Engineer: One target arginine hydrogen bonds to the binder's backbone at several points. It belongs to a zinc/iron-chelating domain-containing protein from Alphaproteobacteria, and the binder is a 64-residue minibinder.

The target sequence is: MSNTAELRADCTRCAALCCMAPAFDKSESFAIDKPASTPCPKLSSSGACTIHEKREELGFSGCIVYECLGAGQRVTQEVFEGRSWLEEPALKDRMTRAFLAMRKIHELLAMLAAAEALPLDEEERQRMADLQADLNPPEGWSEEALARAPIEEMTARTNMFLRSLRKHVGAGSAP

The starting binder is: MSSKKKKKLKKLMKELRKQLDEEEIKDLDSEKLYEIFRKVAKKQKIDYEYYIIFMLFKILVLNN

The predicted pose of the binder on its target:
């Protein structure tokens, strides 16, 4: 059975979660401040970004480079069974919490997938597989499981493993 | 990751290592690393797939 998470966004199957869930801090990448779990002012009631083609011009370059890594459609379709805060506003905070947790999990999975290109030894391959199984369990993620997931510990373990791979790239500058 | 993307990644990593050695940058930080990465990708802004590699390289190269 394949245990590989889909790490490419499919926004046609997503409840516009990246436009609602994450906070924006006003910067060169975001023209506005936006609290978490608050729909972006540029998001239409139908879930479409009204400035999509002008995001860079209007100071929203952060939205162009942002990638949910497939967390958006997975939360919408797998965790919430196709339901959306756009039709059921009471789901907004629940979908936010699930999205932020899933996005972090998918970020870690994406970095591990990229690390597969390194010349890993057998012990390193096993450690990677163990991390992948913890981050993407075969039973999937429920809302309750995501709420209980030890995200900080998973992040620390994954980053520690990735740092142990420095020997494969000949890092020369920043001990 | 597909065989085509893995091959592309290996080539990118090799070129990045070459550039880091050639530039002899002192006090390498995330901003300097991103600029090197952008030059190797030959883009003002790297696409999503290359951005994941950049995130990985931050961990592999910088001591944060």
């Amino acid at each position: 059975m394949s245990n590989t998470a889909e790490l490419r966004a499919d926004c046609t199957r997503c409840a516009a979660l990246c436009c609602m869930a994450p906070a924006f801090d006003k910067s060169e990448s975001f023209a506005i401040d936006k609290p978490a779990s608050t729909p972006c002012p540029k998001l239409s009631s139908s879930g479409a970004c009204t400035i999509h083609e002008k995001r860079e011009e209007l100071g929203f370059s952060g939205c162009i480079v942002y990638e949910c890594l497939g967390a958006g459609q997975r939360v919408t379709q797998e965790v919430f069974e196709g339901r959306s805060w756009l039709e059921e506003p009471a789901l907004k905070d629940r979908m936010t919490r699930a999205f932020l947790a899933m996005r972090k999990i998918h970020e870690l999975l994406a970095m591990l997938a990229a690390a597969e290109a390194l010349p890993l030894d057998e012990e390193e391959r096993q450690r990677m597989a163990d991390l992948q199984a913890d981050l993407n369990p075969p039973e999937g993620w429920s809302e309750e499981a995501l709420a209980r997931a030890p995200i900080e510990e998973m992040t620390a373990r994954t980053n520690m493993f990735l740092r142990s791979l420095r020997k494969h790239v000949g890092a020369g500058s920043a001990p | 990751m597909s065989s085509k993307k893995k091959k592309k990644l290996k080539k990118l990593m090799k070129e990045l290592r070459k550039q880091l050695d050639e530039e002899e940058i002192k006090d390498l930080d995330s901003e300097k690393l991103y600029e090197i990465f952008r030059k190797v990708a030959k883009k003002q802004k790297i696409d999503y797939e290359y951005y994941i590699i950049f995130m990985l390289f931050k961990i592999l190269v910088l001591n944060n």

How do they fit together?

Analyst: All structures and binding outcomes here come from computation, not measurement. That arginine is R166, and it meets the end of the binder's third helix. The binder's I52, M55, L56, I59 and L60 cover a largely nonpolar surface that includes the target's A110, M111, A114 and L162. Its first helix lies against the target's A117 and L118.

Engineer: The first round is R17K+E49D. What happens?

Analyst: Predicted affinity is much lower. In the baseline, the binder's R17 grazes the target's V169 and G170, and its E49 forms a salt bridge with the target's R8. Both mutations preserve charge, yet the variant has no reliable pose, and their effects cannot be separated here.

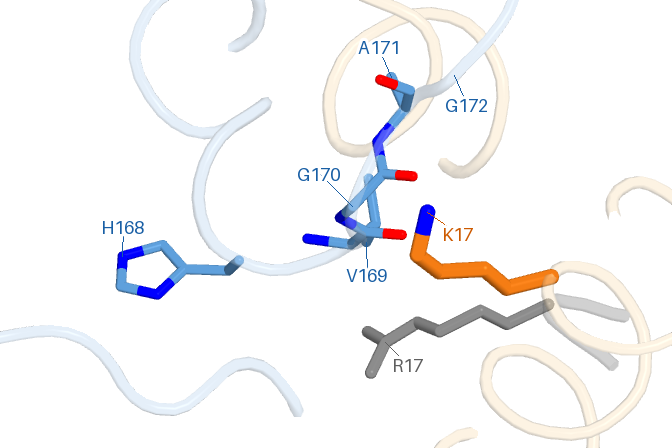
R17K overlaid on the earlier pose near the target's V169 and G170, with the old side chain gray, the new one orange and target residues blue. Each close-up shows one of several predicted models, with close polar atoms joined by dashes; only those that persist from model to model count as bonds in the text.

Engineer: What about Y48F+M55R?

Analyst: The pair lowers predicted affinity. The binder's loop residue Y48 rests on the target's R8, E67 and L69, while M55 lies against the target's E107 and M111. Losing a hydroxyl or putting a charge beside M111 could each be costly, but the new placement is too uncertain to say.

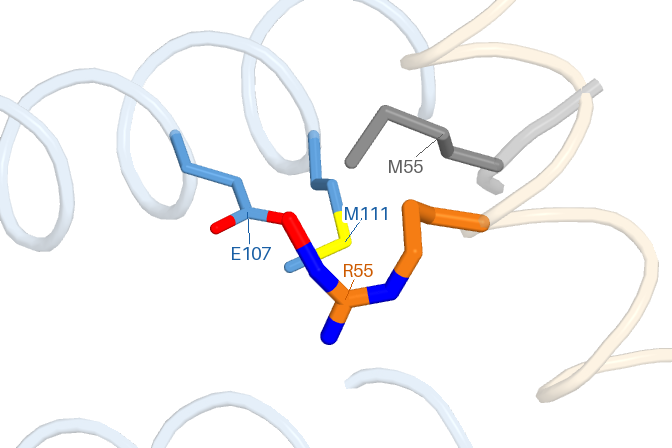
M55R with the target's E107 and M111.

Engineer: And K10I+N64K?

Analyst: Predicted affinity falls. The binder's K10 only brushes the target's A117, and its terminal N64 just reaches the target's R163. A lysine near that arginine might be repelled, but with no dependable pose, these faint contacts explain little.

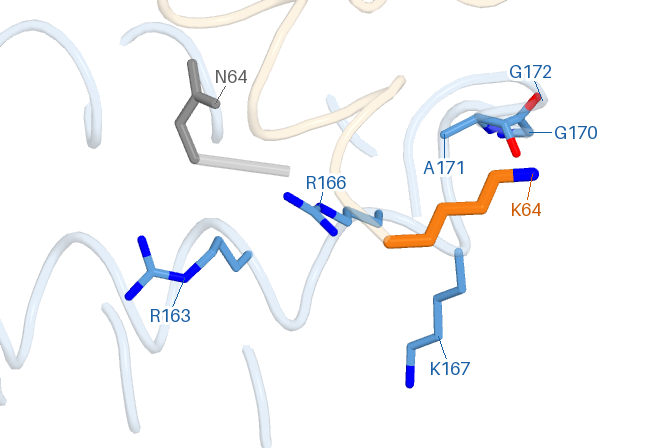
N64K overlaid on the earlier pose near the target's R163, R166 and K167.

Engineer: How does L9F do?

Analyst: It comes out lower in predicted affinity. L9, in the binder's first helix, sits against the target's A114 and A117. Alanines let a helix approach closely, so a rigid ring may be too bulky here, though the variant's pose is unresolved.

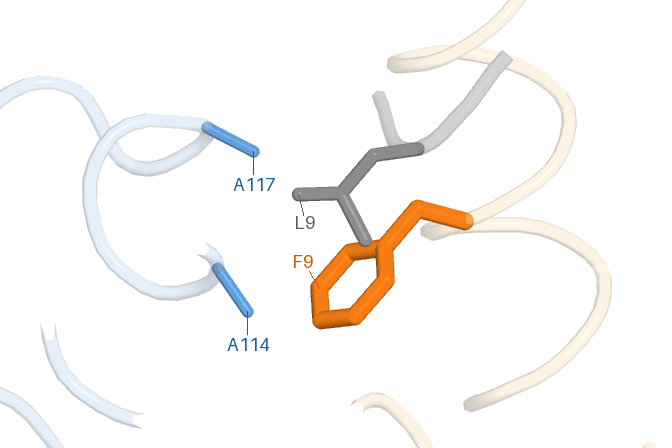
L9F beside the target's A114 and A117.

Engineer: What does E49D do alone?

Analyst: Predicted affinity drops, so the starting design stays the baseline. Aspartate is one carbon shorter than glutamate and may struggle to keep the salt bridge to the target's R8. There is no trustworthy pose to confirm that.

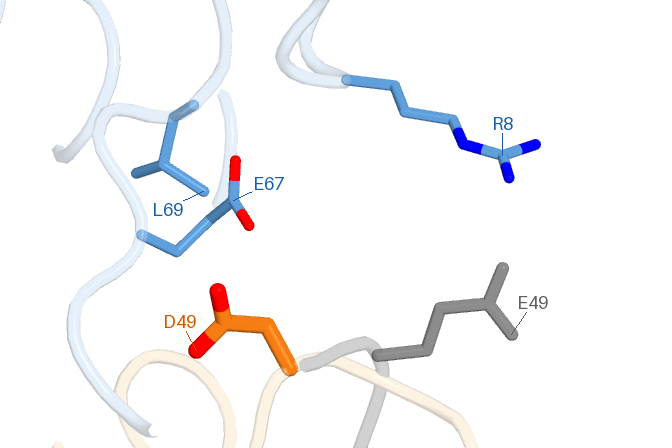
E49D with the target's R8, E67 and L69.

Engineer: Next is K10Y+L56N.

Analyst: That gives much lower predicted affinity and no settled pose. The binder's K10 has little contact to lose, whereas L56 nestles among the target's A114, A115 and L162. Burying a polar amide there is the likelier problem, although the pair does not isolate it.

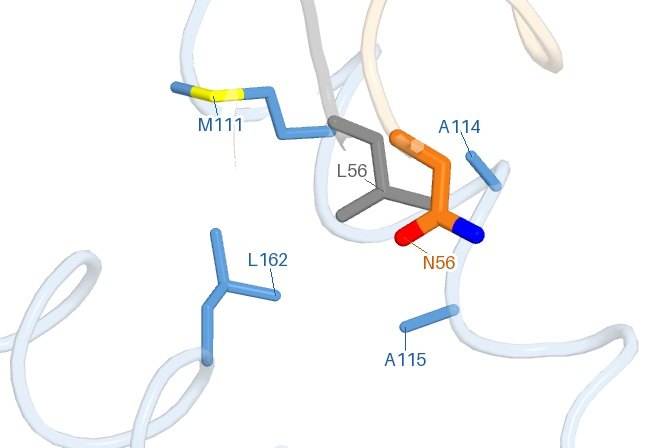
L56N among the target's M111, A114, A115 and L162.

Engineer: What comes of I25F+E49D?

Analyst: Predicted affinity is lower, as with E49D alone. The binder's I25 is in a loop with no lasting target contact. Phenylalanine there does not make up for shortening the acid that pairs with the target's R8, and the binder's position is again uncertain.

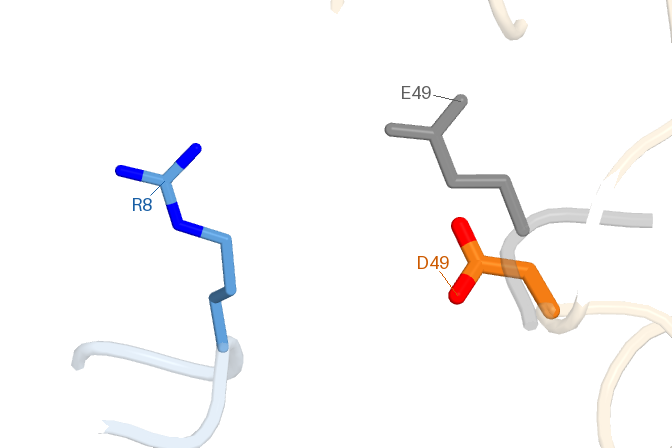
E49D and the target's R8.

Engineer: How about R17A+M55A?

Analyst: The drop in predicted affinity is large, and no clear pose emerges. Alanine removes most of the side chain that meets the target's E107 and M111, and most of the one that grazes its V169 and G170. Lost packing is a plausible cause at either position.

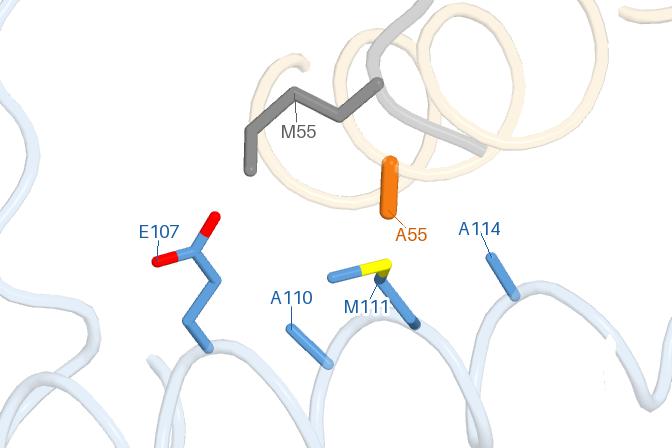
M55A facing the target's E107, A110, M111 and A114.

Engineer: And E49N?

Analyst: Predicted affinity goes down. A neutral amide cannot form the salt bridge to the target's R8. The pose is doubtful, but together with E49D this suggests that the starting design depends on glutamate's reach as well as its charge.

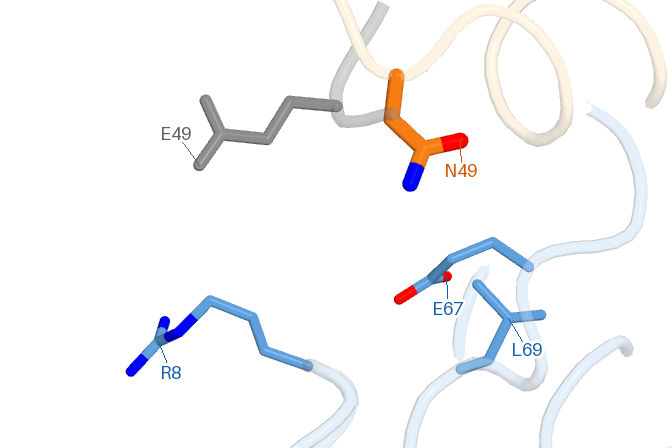
E49N near the target's R8, E67 and L69.

Engineer: What does K10Y+K45S give?

Analyst: Much higher predicted affinity, and the pair enters the baseline. Where K10 merely brushed the target's A117, Y10 lies against its L118 and P119 and hydrogen bonds to the backbone of its H168. Tyrosine suits such a spot, with a ring for nonpolar packing and a hydroxyl for the backbone. In the binder's loop, S45 gives up a faint contact with the target's E56. Y10 looks like the main contributor, but neither mutation appears alone.

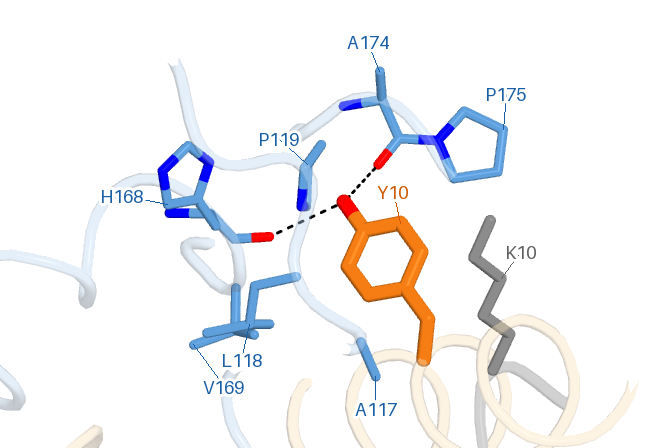
K10Y with the target's A117, L118, P119 and H168.

Engineer: What does R17K do on this baseline?

Analyst: Predicted affinity is much lower. The binder's R17 now rests properly on the target's V169 and G170, and with lysine the pose becomes unreliable. Since the charge is unchanged, I infer that arginine's broad, flat end matters.

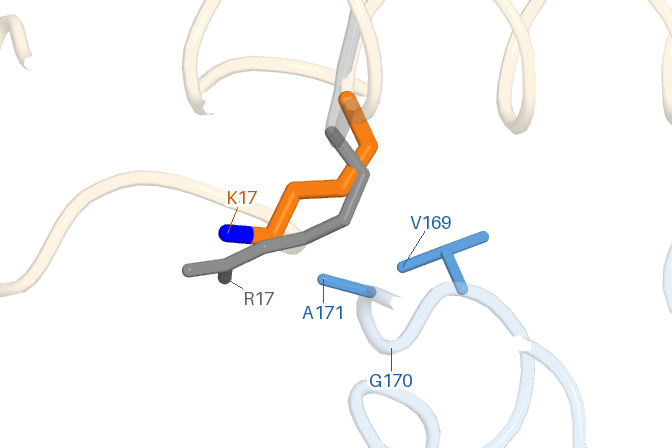
R17K beside the target's V169, G170 and A171.

Engineer: Then Y51N+I59L?

Analyst: Predicted affinity rises, and both mutations carry forward. The binder's L59 trades contact with the target's M111 for N159, keeping L162, R163 and the backbone bond to R166. Position 51 exchanges a light touch on the target's R103 for one on V65, and the binder's L60 loses its backbone bond to R166. Leucine may fit the helix better, but the credit cannot be divided.

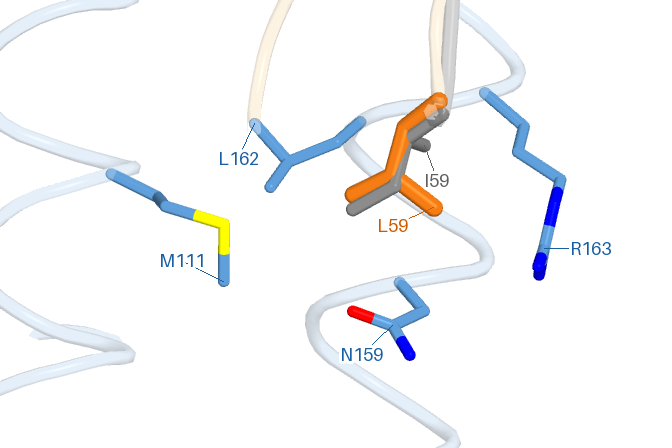
I59L with the target's M111, N159, L162 and R163.

Engineer: What about R17F?

Analyst: Predicted affinity is essentially unchanged, and the baseline keeps R17. F17 holds the target's V169 but not G170. The binder's Y10 gains V169 and its Y48 engages the target's L7, while its M1 and L9 lose their packing on the target's alanines. A neutral ring serving about as well supports the idea that shape matters more than charge here.

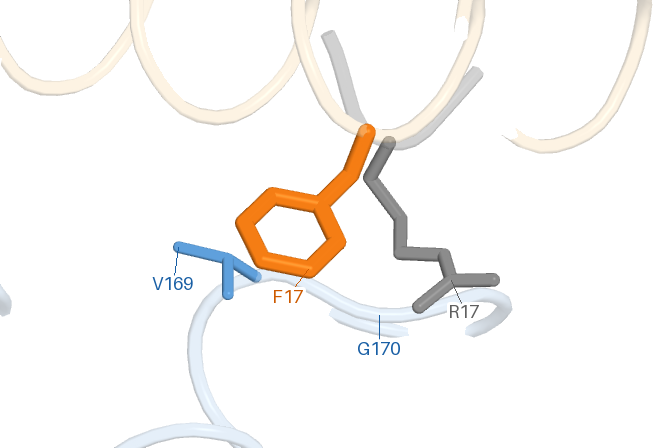
R17F against the target's V169 and G170.

Engineer: How does K14F+M55H fare?

Analyst: It lowers predicted affinity sharply. The binder's K14 lies on the target's V169 and hydrogen bonds to S173 and the backbone of A174. F14 packs along the target's S173, A174 and P175, which Y10 also reaches, but cannot make those bonds. H55 keeps the target's M111 and loses E107. Either loss could outweigh the added packing.

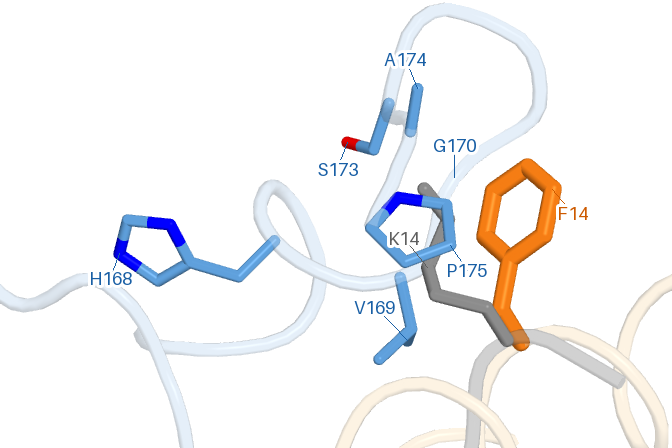
K14F near the target's V169, S173, A174 and P175.

Engineer: And V61E?

Analyst: Predicted affinity is far lower, with no credible pose. The binder's V61 hardly reaches the target's R166, so direct contacts do not explain this. Glutamate may disturb the end of the third helix, which presents the backbone to that arginine.

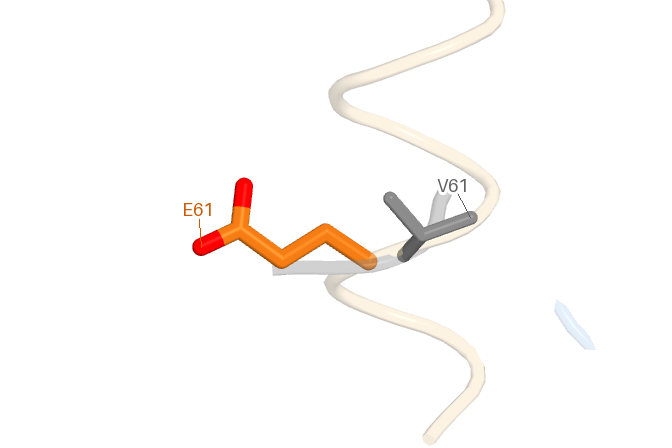
V61E overlaid on the earlier pose, with no target residue near enough to draw.

Engineer: What happens with E49S?

Analyst: Predicted affinity is higher, and the mutation is kept. In this baseline, the binder's E49 sits near the target's E67, acid beside acid, and serine replaces that pairing with a hydrogen bond. The binder's D47 gains a salt bridge to the target's R8, and its Y48 packs on A114 and bonds to the backbone of A110, while its M1 leaves A114. E49D and E49N were made when E49 itself paired with R8, so the changed surroundings may explain the contrast.

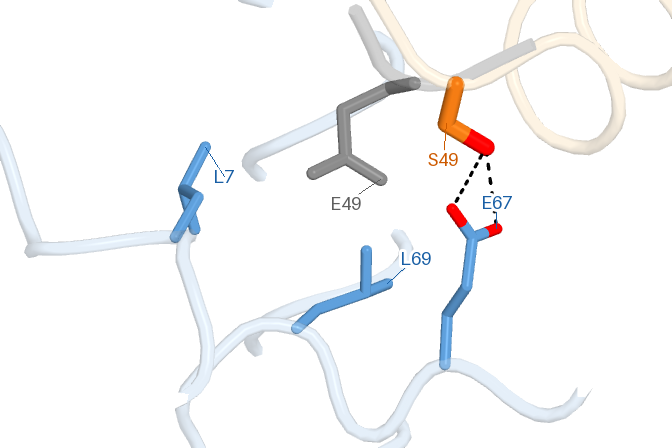
E49S with the target's L7, E67 and L69.

Engineer: Which design is best overall?

Analyst: The one carrying K10Y+K45S+E49S+Y51N+I59L. Its predicted affinity is much higher than the starting design's, and its modelled interface is confident.

Its sequence is: MSSKKKKKLYKLMKELRKQLDEEEIKDLDSEKLYEIFRKVAKKQSIDYSYNIIFMLFKLLVLNN

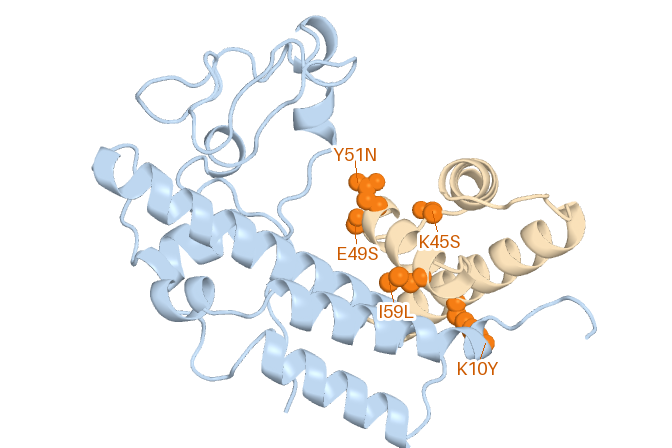
The final complex, with the target pale blue, the binder pale orange and side chains that differ from the start as orange spheres.

Engineer: So what does this target want from a binder?

Analyst: The predictions favor a nonpolar helical face, with the binder's I52, M55, L56, L59 and L60 covering the target's surface from A110 and M111 across to L162 and V169. Just beyond, exposed binder backbone meets the target's R163 and R166.

On the first helix, they favor leucine at 9, tyrosine at 10 to reach the target's L118, P119 and H168, and a broad side chain at 17 against its V169. Keeping a hydrogen bond donor at 14 also looks prudent. Around the loop, they favor an acid for the target's R8, supplied by D47, and neutral polar partners for its E67, supplied by S49 and N51.

They disfavor phenylalanine at 9, lysine at 17, glutamate at 61 and an acid left close to the target's E67. Replacing M55 or making 56 polar also looks risky, though that evidence comes only from paired mutations.